The target is a lipoprotein from Sphingomonadaceae.

Target sequence: MAVAITLSGCTEPTWPKKYFPTEMEVKRTLFASSEFGLREGCDAFVAEISDRAATRLVRVEKKDSRVSAVPPNGWRSSPMEDESNTHRYYESAFGGCNSADGPPLGDLPGALKRPGAFYRIINNGEAIAIIVPNAKLAGFFNFG

Starting minibinder sequence: SVVITITNLDTGEIVEIELVKEDGQILVFVFNSDGNFKVFRYSEFEGDPEIVREALEMLGVSEDLIKVVMEEALPLIRIAAERVEAQ

Predicted structure:
């Protein structure tokens, strides 16, 4: 088996390019934690995004005199309106993080219940990515 | 941050390991080719380097590539941690 191994230094984390829109720019990481290791709990990553990213991520569409934000391709707009098990799963999962000295999430979980955020289910359903442009925040949370 | 990339050149399968320093600790992200990931603390790696194998197994990484990571990449994780601390 032929293998290549490289090591690269980066001024900023690279993970956002795997899950977030190309307009996404991390200004700085605010919090990153794995409170319970691989098998339990909540893994969290929260970042401040640049003013440029926050501006570029918000696109608007006017329909029938209404103006609404258009989510990036592959993302959905909050609120996470859902009579499905998906909404209940993430609502409960975030509660588990907070009750166990979880990361300082700010109001990122609450942002899923209000207009103004975008979200994407990732990691085979075990994680969720969130962007809140007006707050200039992004995060992803892994519960698997 | 510091990223270690391990590529099986015969299959194109990739493992990426990214170390990020935050709030006085180093986090180790392990990604498979699909971008799915597991995260653990560097301190957990220091206590038990087999945590890397466990993460790779949970991510469904091929046994052949896991073996290469465990046999050849662990010193690079330590080097990466030193570099992240210096940033």
């Amino acid at each position: 088996m032929a293998v290549a191994i490289t090591l690269s230094g980066c001024t900023e984390p690279t993970w956002p390019k795997k899950y977030f829109p190309t307009e996404m720019e991390v200004k700085r990481t605010l919090f990153a934690s794995s409170e319970f290791g691989l098998r339990e709990g909540c893994d969290a990553f929260v970042a401040e995004i640049s003013d440029r990213a926050a501006t570029r991520l918000v696109r608007v569409e006017k329909k029938d005199s209404r103006v609404s934000a258009v989510p990036p391709n592959g993302w959905r707009s909050s609120p996470m309106e859902d009579e499905s098990n998906t909404h209940r799963y993430y609502e409960s999962a975030f509660g588990g993080c907070n009750s166990a000295d979880g990361p300082p999430l700010g109001d990122l979980p609450g942002a899923l219940k209000r207009p103004g955020a975008f979200y994407r289910i990732i990691n085979n359903g075990e994680a969720i990515a969130i962007i809140v442009p007006n707050a200039k925040l992004a995060g992803f949370f892994n519960f698997g | 941050s510091v990223v270690i990339t391990i590529t099986n050149l015969d299959t194109g399968e990739i493992v990426e390991i990214e170390l990020v320093k935050e709030d006085g600790q180093i986090l180790v992200f392990v990604f498979n080719s699909d971008g799915n990931f597991k995260v653990f603390r560097y301190s957990e790696f220091e206590g038990d380097p087999e945590i890397v194998r466990e993460a790779l197994e949970m991510l469904g990484v091929s046994e052949d590539l896991i073996k290469v990571v465990m046999e050849e990449a662990l010193p690079l994780i330590r080097i990466a941690a030193e570099r992240v601390e210096a940033q």

Every structure and outcome here is a computer prediction, not a laboratory measurement.

## Variant 1: Asn8Asp

Problem: Binder Asn8, on strand 1, rests against target Met1. What does Asn8Asp do?

Solution: The mutation is predicted to be neutral and is not kept. Asp8 still touches Met1, probably because it has much the same shape.

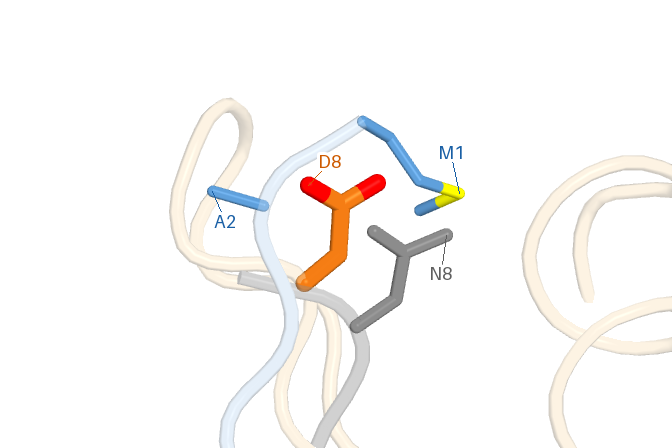
Asn8Asp near target Met1 and Ala2, with the old side chain gray, the new one orange and target residues blue. Throughout, dashed lines are the polar contacts of just the one model drawn; the discussion ignores those that don't recur across predictions.

## Variant 2: Leu9Phe

Problem: Binder loop residue Leu9 touches target Ala2, Val3 and Ala4, with a backbone hydrogen bond to Ala2. How does Leu9Phe fare?

Solution: It is computed to be neutral, so leucine stays. Phe9 gives up only the Val3 contact, and its ring apparently adds little.

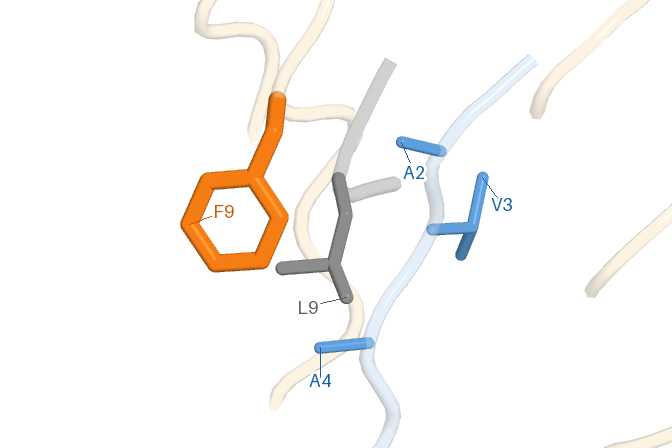
Leu9Phe beside target Ala2, Val3 and Ala4.

## Variant 3: Phe37Glu

Problem: On strand 4, binder Phe37 packs against target Tyr19, Phe140 and Asn142, and its backbone hydrogen-bonds to Asn123. What follows from Phe37Glu?

Solution: The mutation is predicted to be strongly deleterious and is dropped. No reliable binding arrangement emerges, plausibly because a carboxylate suits this partly aromatic patch poorly.

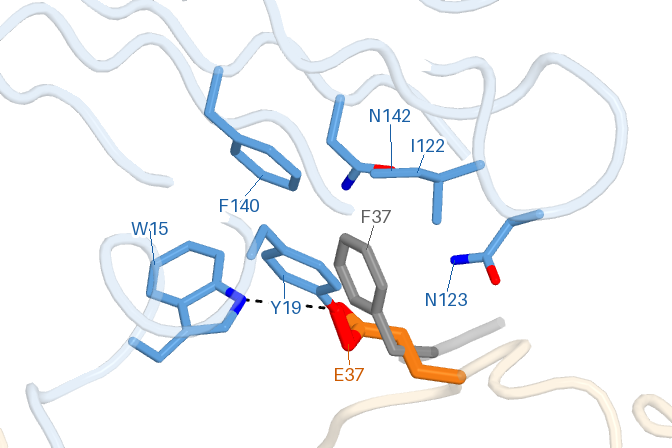
Phe37Glu with target Tyr19, Asn123, Phe140 and Asn142.

## Variant 4: Glu16Lys/Met58Ala

Problem: Binder Glu16, on strand 2, forms a salt bridge with target Lys18, while Met58, on helix 2, touches target Leu38. What does Glu16Lys/Met58Ala do?

Solution: The pair is computed to be unfavorable and is discarded. The binder's placement becomes uncertain. Repulsion between lysines, lost hydrophobic packing or both could be responsible.

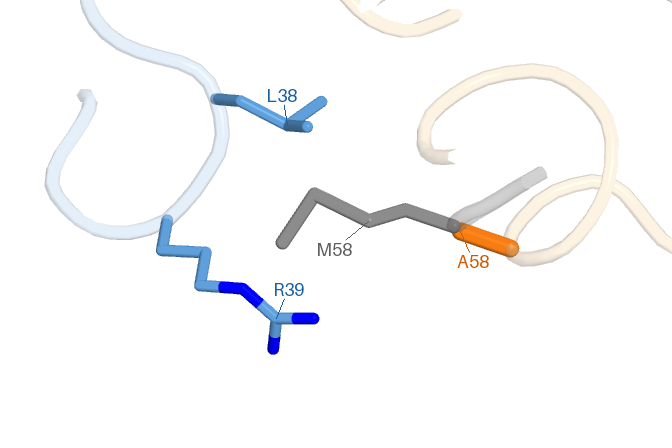
Met58Ala near target Leu38 and Arg39.

## Variant 5: Glu22Ile/Arg41Asp

Problem: Binder Glu22, on strand 2, contacts target Ala32, and Arg41, on strand 4, grazes target Ser34 and Glu35. How does Glu22Ile/Arg41Asp compare?

Solution: The predicted effect is neutral, and neither mutation is retained. Ile22 still meets Ala32 and Asp41 reaches target Phe36, suggesting that neither original charge is essential here.

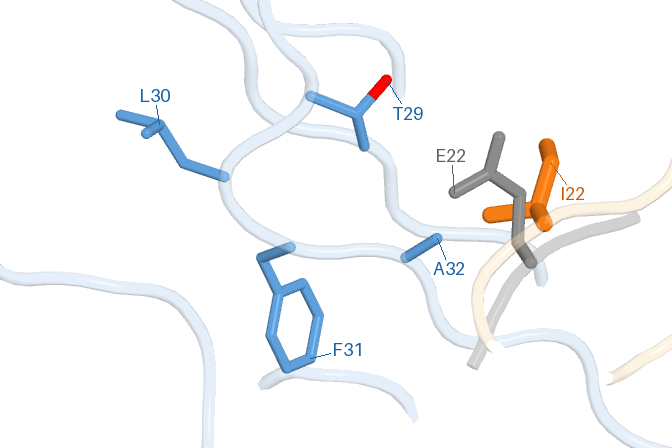
Glu22Ile alongside target Thr29 through Ala32.

## Variant 6: Val3Arg

Problem: Binder Val3, on strand 1, pairs its backbone with target Ser8 and touches Thr14. What happens with Val3Arg?

Solution: It is predicted to be neutral, so valine remains. Arg3 keeps the pairing, touches target Cys10 and forms a salt bridge with Glu12. Contacts lost elsewhere, with target Trp15, Tyr19 and Asn142, may cancel that gain.

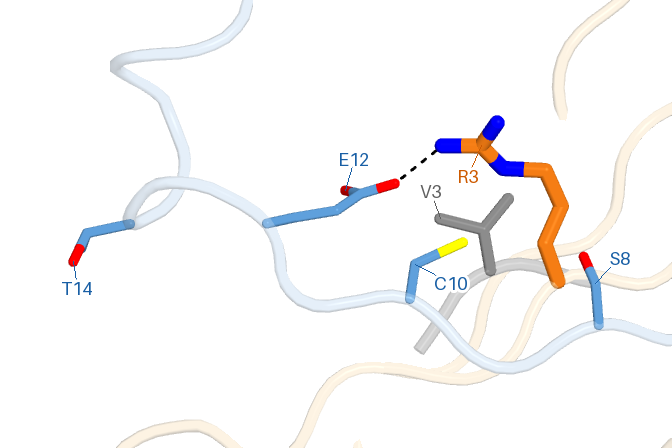
Val3Arg with target Ser8, Cys10, Glu12 and Thr14.

## Variant 7: Leu9Glu/Phe45His

Problem: Binder Leu9 lies against target Ala2 through Ala4, whereas binder Phe45, on helix 1, makes no consistent target contact. What comes of Leu9Glu/Phe45His?

Solution: The pair is computed to be strongly favorable and enters the working design. Glu9 keeps the backbone bond and the contacts with Ala2 and Ala4, while His45 stays off the interface.

The binder also shifts. Its Leu27, Phe37 and Lys38 gain contacts with target Thr29, Asp43 and Ser34, respectively, as Phe37 leaves target Asn123 and Asn142 and Lys38 leaves target Leu38. This reseating may explain the gain, but neither mutation can be credited alone.

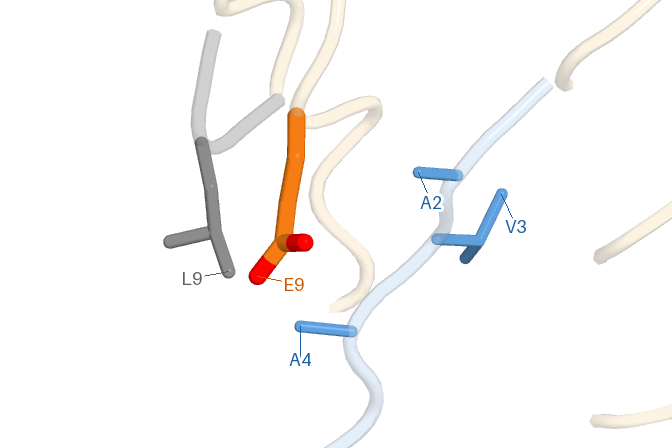
Leu9Glu beside target Ala2, Val3 and Ala4.

## Variant 8: Leu27Val/Phe31Leu

Problem: On binder strand 3, Leu27 touches target Thr29, and Phe31 touches target Trp15 and Lys18. What is the effect of Leu27Val/Phe31Leu?

Solution: This variant is predicted to be deleterious and is set aside. Leu31 keeps both partners, but Val27 has no stable contact. Shorter reach at 27 or the missing ring at 31 could account for the result.

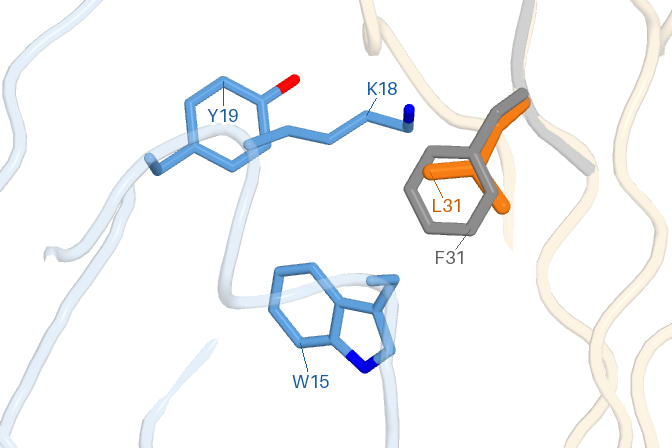
Phe31Leu with target Trp15, Lys18 and Tyr19.

## Variant 9: Glu9Pro/Val39Phe

Problem: Binder Glu9 pairs with target Ala2 and touches Ala4. Binder Val39, on strand 4, contacts target Ala32 and Ser33, with a backbone hydrogen bond to Ser34. How does Glu9Pro/Val39Phe fare?

Solution: It is computed to be strongly unfavorable and is rejected. Pro9 retains only packing with Ala2, and Phe39 touches Ala32 through Ser34 without the hydrogen bond. Binder Asp10 also loses its bond to Ala2, and Lys38 its contact with Ser34. Proline's missing amide hydrogen or the ring's bulk may be to blame.

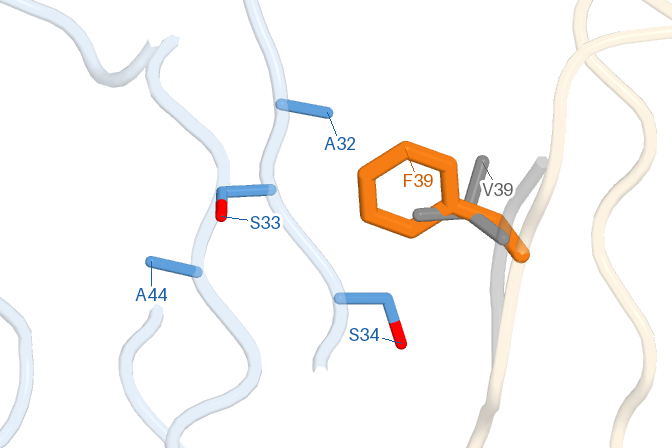
Val39Phe near target Ala32, Ser33, Ser34 and Ala44.

## Variant 10: Glu18Ser

Problem: Binder Glu18, on strand 2, lies against target Pro13 and Thr14 and hydrogen-bonds to Thr14 and Trp15. What does Glu18Ser do?

Solution: The mutation is predicted to be beneficial and joins the working design. Ser18 touches and hydrogen-bonds to Thr14 alone, while new backbone pairings link binder Ser1 to target Glu12 and binder Val39 to target Ser34. The smaller side chain may let the backbones settle together.

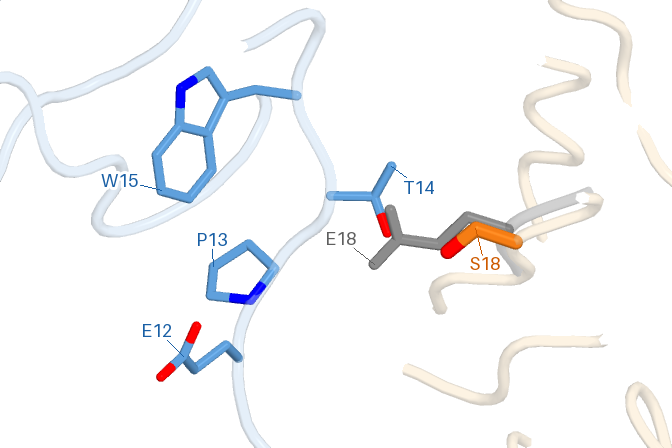
Glu18Ser alongside target Glu12 through Trp15.

## Variant 11: Leu27Lys/Ile79Ser

Problem: Binder Leu27 now only brushes target Thr29 and Ala32, and Ile79, on helix 3, grazes target Leu7. What happens with Leu27Lys/Ile79Ser?

Solution: The pair is predicted to be highly deleterious and is not adopted. The binder cannot be placed reliably. Such light contacts do not explain this, though either hydrophobic residue might support the binder's own fold.

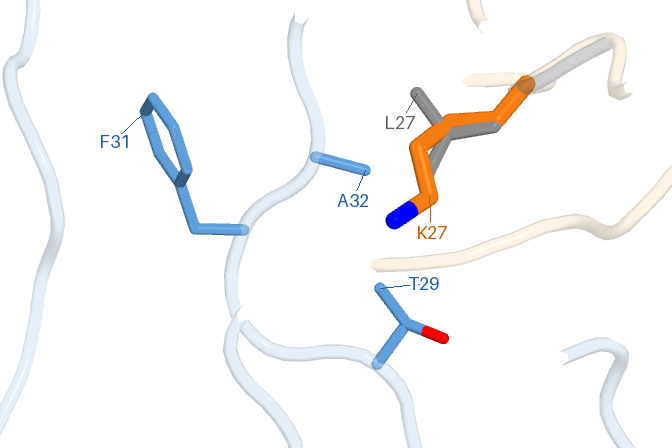
Leu27Lys laid onto the earlier design's pose, near target Thr29, Phe31 and Ala32.

## Variant 12: Phe29Gly/Met58Phe

Problem: Binder Phe29, on strand 3, packs against target Thr14, Ala32 and Phe45, while binder Met58 now meets target Phe36. How does Phe29Gly/Met58Phe compare?

Solution: Computed to be strongly unfavorable, it is discarded. Gly29 has no lasting contact, and Phe58 merely skims target Glu126. The binder shifts, gaining contacts with target Lys18 and Asn123 but losing hydrogen bonds to Glu12 and Thr14. Glycine probably leaves a gap and loosens the strand, although Phe58 may contribute.

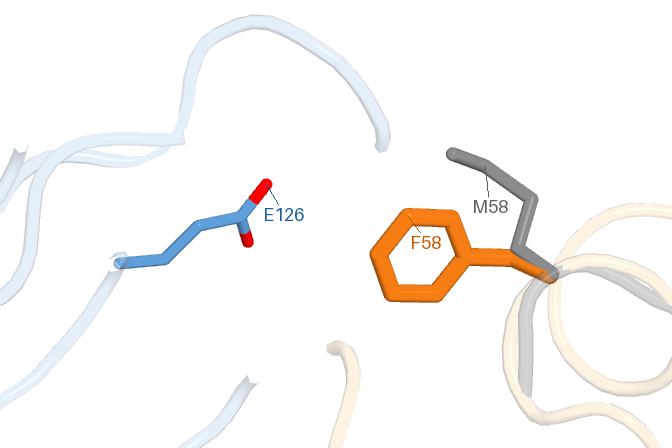
Met58Phe near target Glu126, with the old binder laid onto the new pose.

## Variant 13: Phe37His

Problem: Binder Phe37 now sits among target Pro16, Tyr19, Asp43 and Phe140. What results from Phe37His?

Solution: The mutation is predicted to be strongly deleterious, so phenylalanine stays. No dependable complex emerges. Together with Phe37Glu, this suggests that the patch needs hydrophobic bulk that a smaller, polar ring cannot supply.

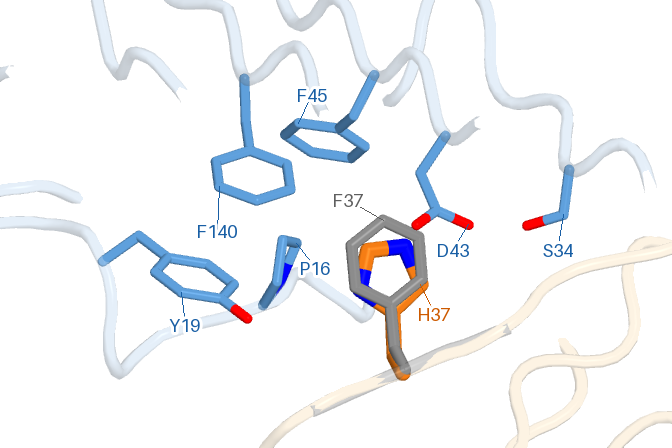
Phe37His laid onto the earlier design's pose, among target Pro16, Tyr19, Asp43 and Phe140.

## Variant 14: Phe40Glu

Problem: Binder Phe40, on strand 4, rests against target Phe36. What does Phe40Glu do?

Solution: It is computed to be highly unfavorable and is dropped. Glu40 makes no consistent contact, binder Ser1 loses its pairing with target Glu12, and binder Phe29 leaves target Ala32. Losing the aromatic packing appears to unsettle the wider interface.

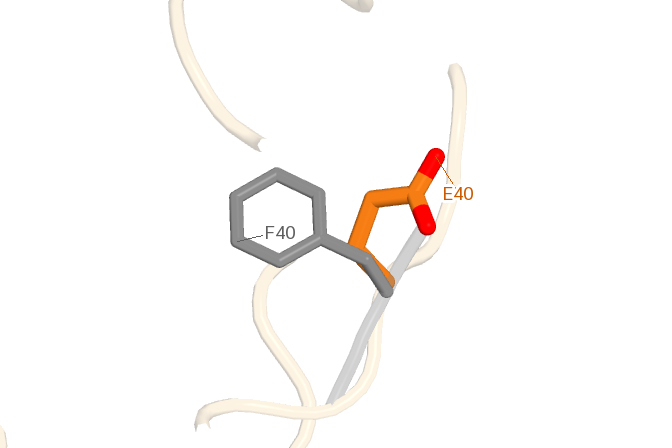
Phe40Glu with the old binder laid onto the new pose and no target residue close enough to draw.

## Variant 15: Glu9Pro

Problem: Binder Glu9 still pairs with target Ala2 and touches Ala4. How does Glu9Pro fare alone?

Solution: The predicted effect is neutral, and glutamate is kept. Pro9 touches only Ala2, and both it and binder Asp10 lack the earlier hydrogen bonds there. These bonds seem dispensable, which points to Val39Phe as the liability in variant 9, although that variant lacks Ser18.

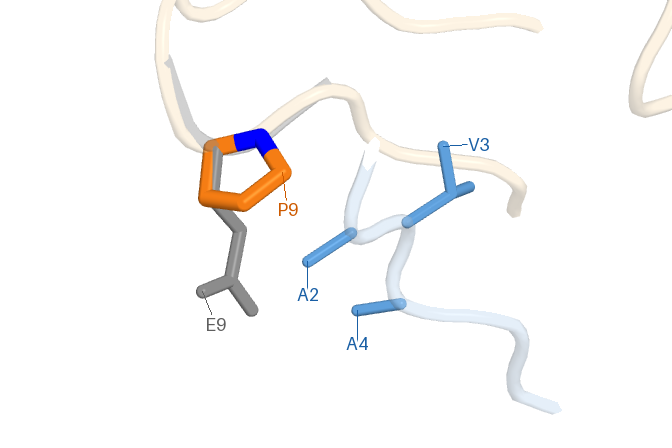
Glu9Pro beside target Ala2, Val3 and Ala4.

## Variant 16: Ile6Arg/Lys38Arg

Problem: Binder Ile6, on strand 1, touches target Ile5. Binder Lys38, on strand 4, contacts target Ser34 and Phe36 and forms a salt bridge with Asp43. What follows from Ile6Arg/Lys38Arg?

Solution: The pair is predicted to be strongly deleterious and is rejected. The binding arrangement becomes uncertain. A charge beside nonpolar Ile5 may be costly, or the broader Arg38 may fit poorly despite keeping its charge.

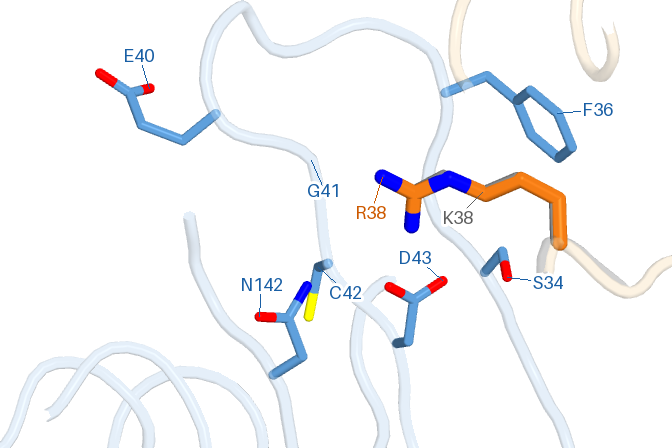
Lys38Arg laid onto the earlier design's pose, near target Ser34, Phe36 and Asp43.

## What the predictions favor

The best design carries Leu9Glu/Glu18Ser/Phe45His and is computed to be far more favorable than the start.

Final sequence: SVVITITNEDTGEIVEISLVKEDGQILVFVFNSDGNFKVFRYSEHEGDPEIVREALEMLGVSEDLIKVVMEEALPLIRIAAERVEAQ

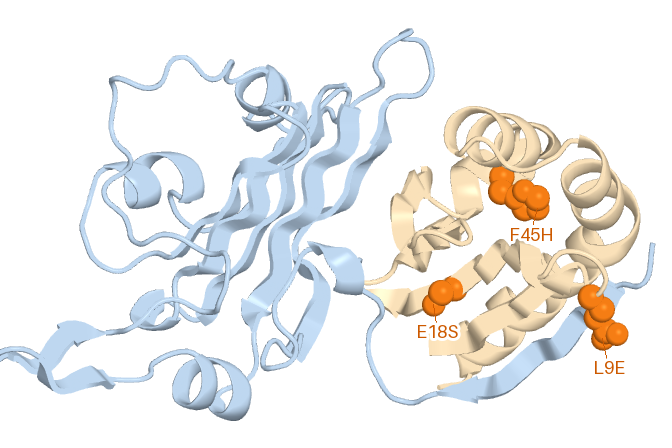
The final complex, with the target pale blue, the binder pale orange and the mutated side chains as orange spheres.

The predictions favor a binder whose first strand pairs along the target's N-terminal backbone, with nonpolar side chains facing target Ile5 and Leu7. They also favor hydrophobic rings: binder Phe37 against target Tyr19 and Phe140, Phe40 against target Phe36, and probably Phe29 and Phe31 around target Thr14. At binder position 18, a small serine is preferred to glutamate, while position 9 tolerates varied side chains.

Paired mutations suggest, less firmly, keeping Glu9 with His45, a compact Val39 beside target Ser34, Lys38 opposite target Asp43, and the hydrophobic residues at binder positions 6, 27, 58 and 79. Above all, the predictions argue against replacing the binder's Phe37 or Phe40 with polar or charged side chains.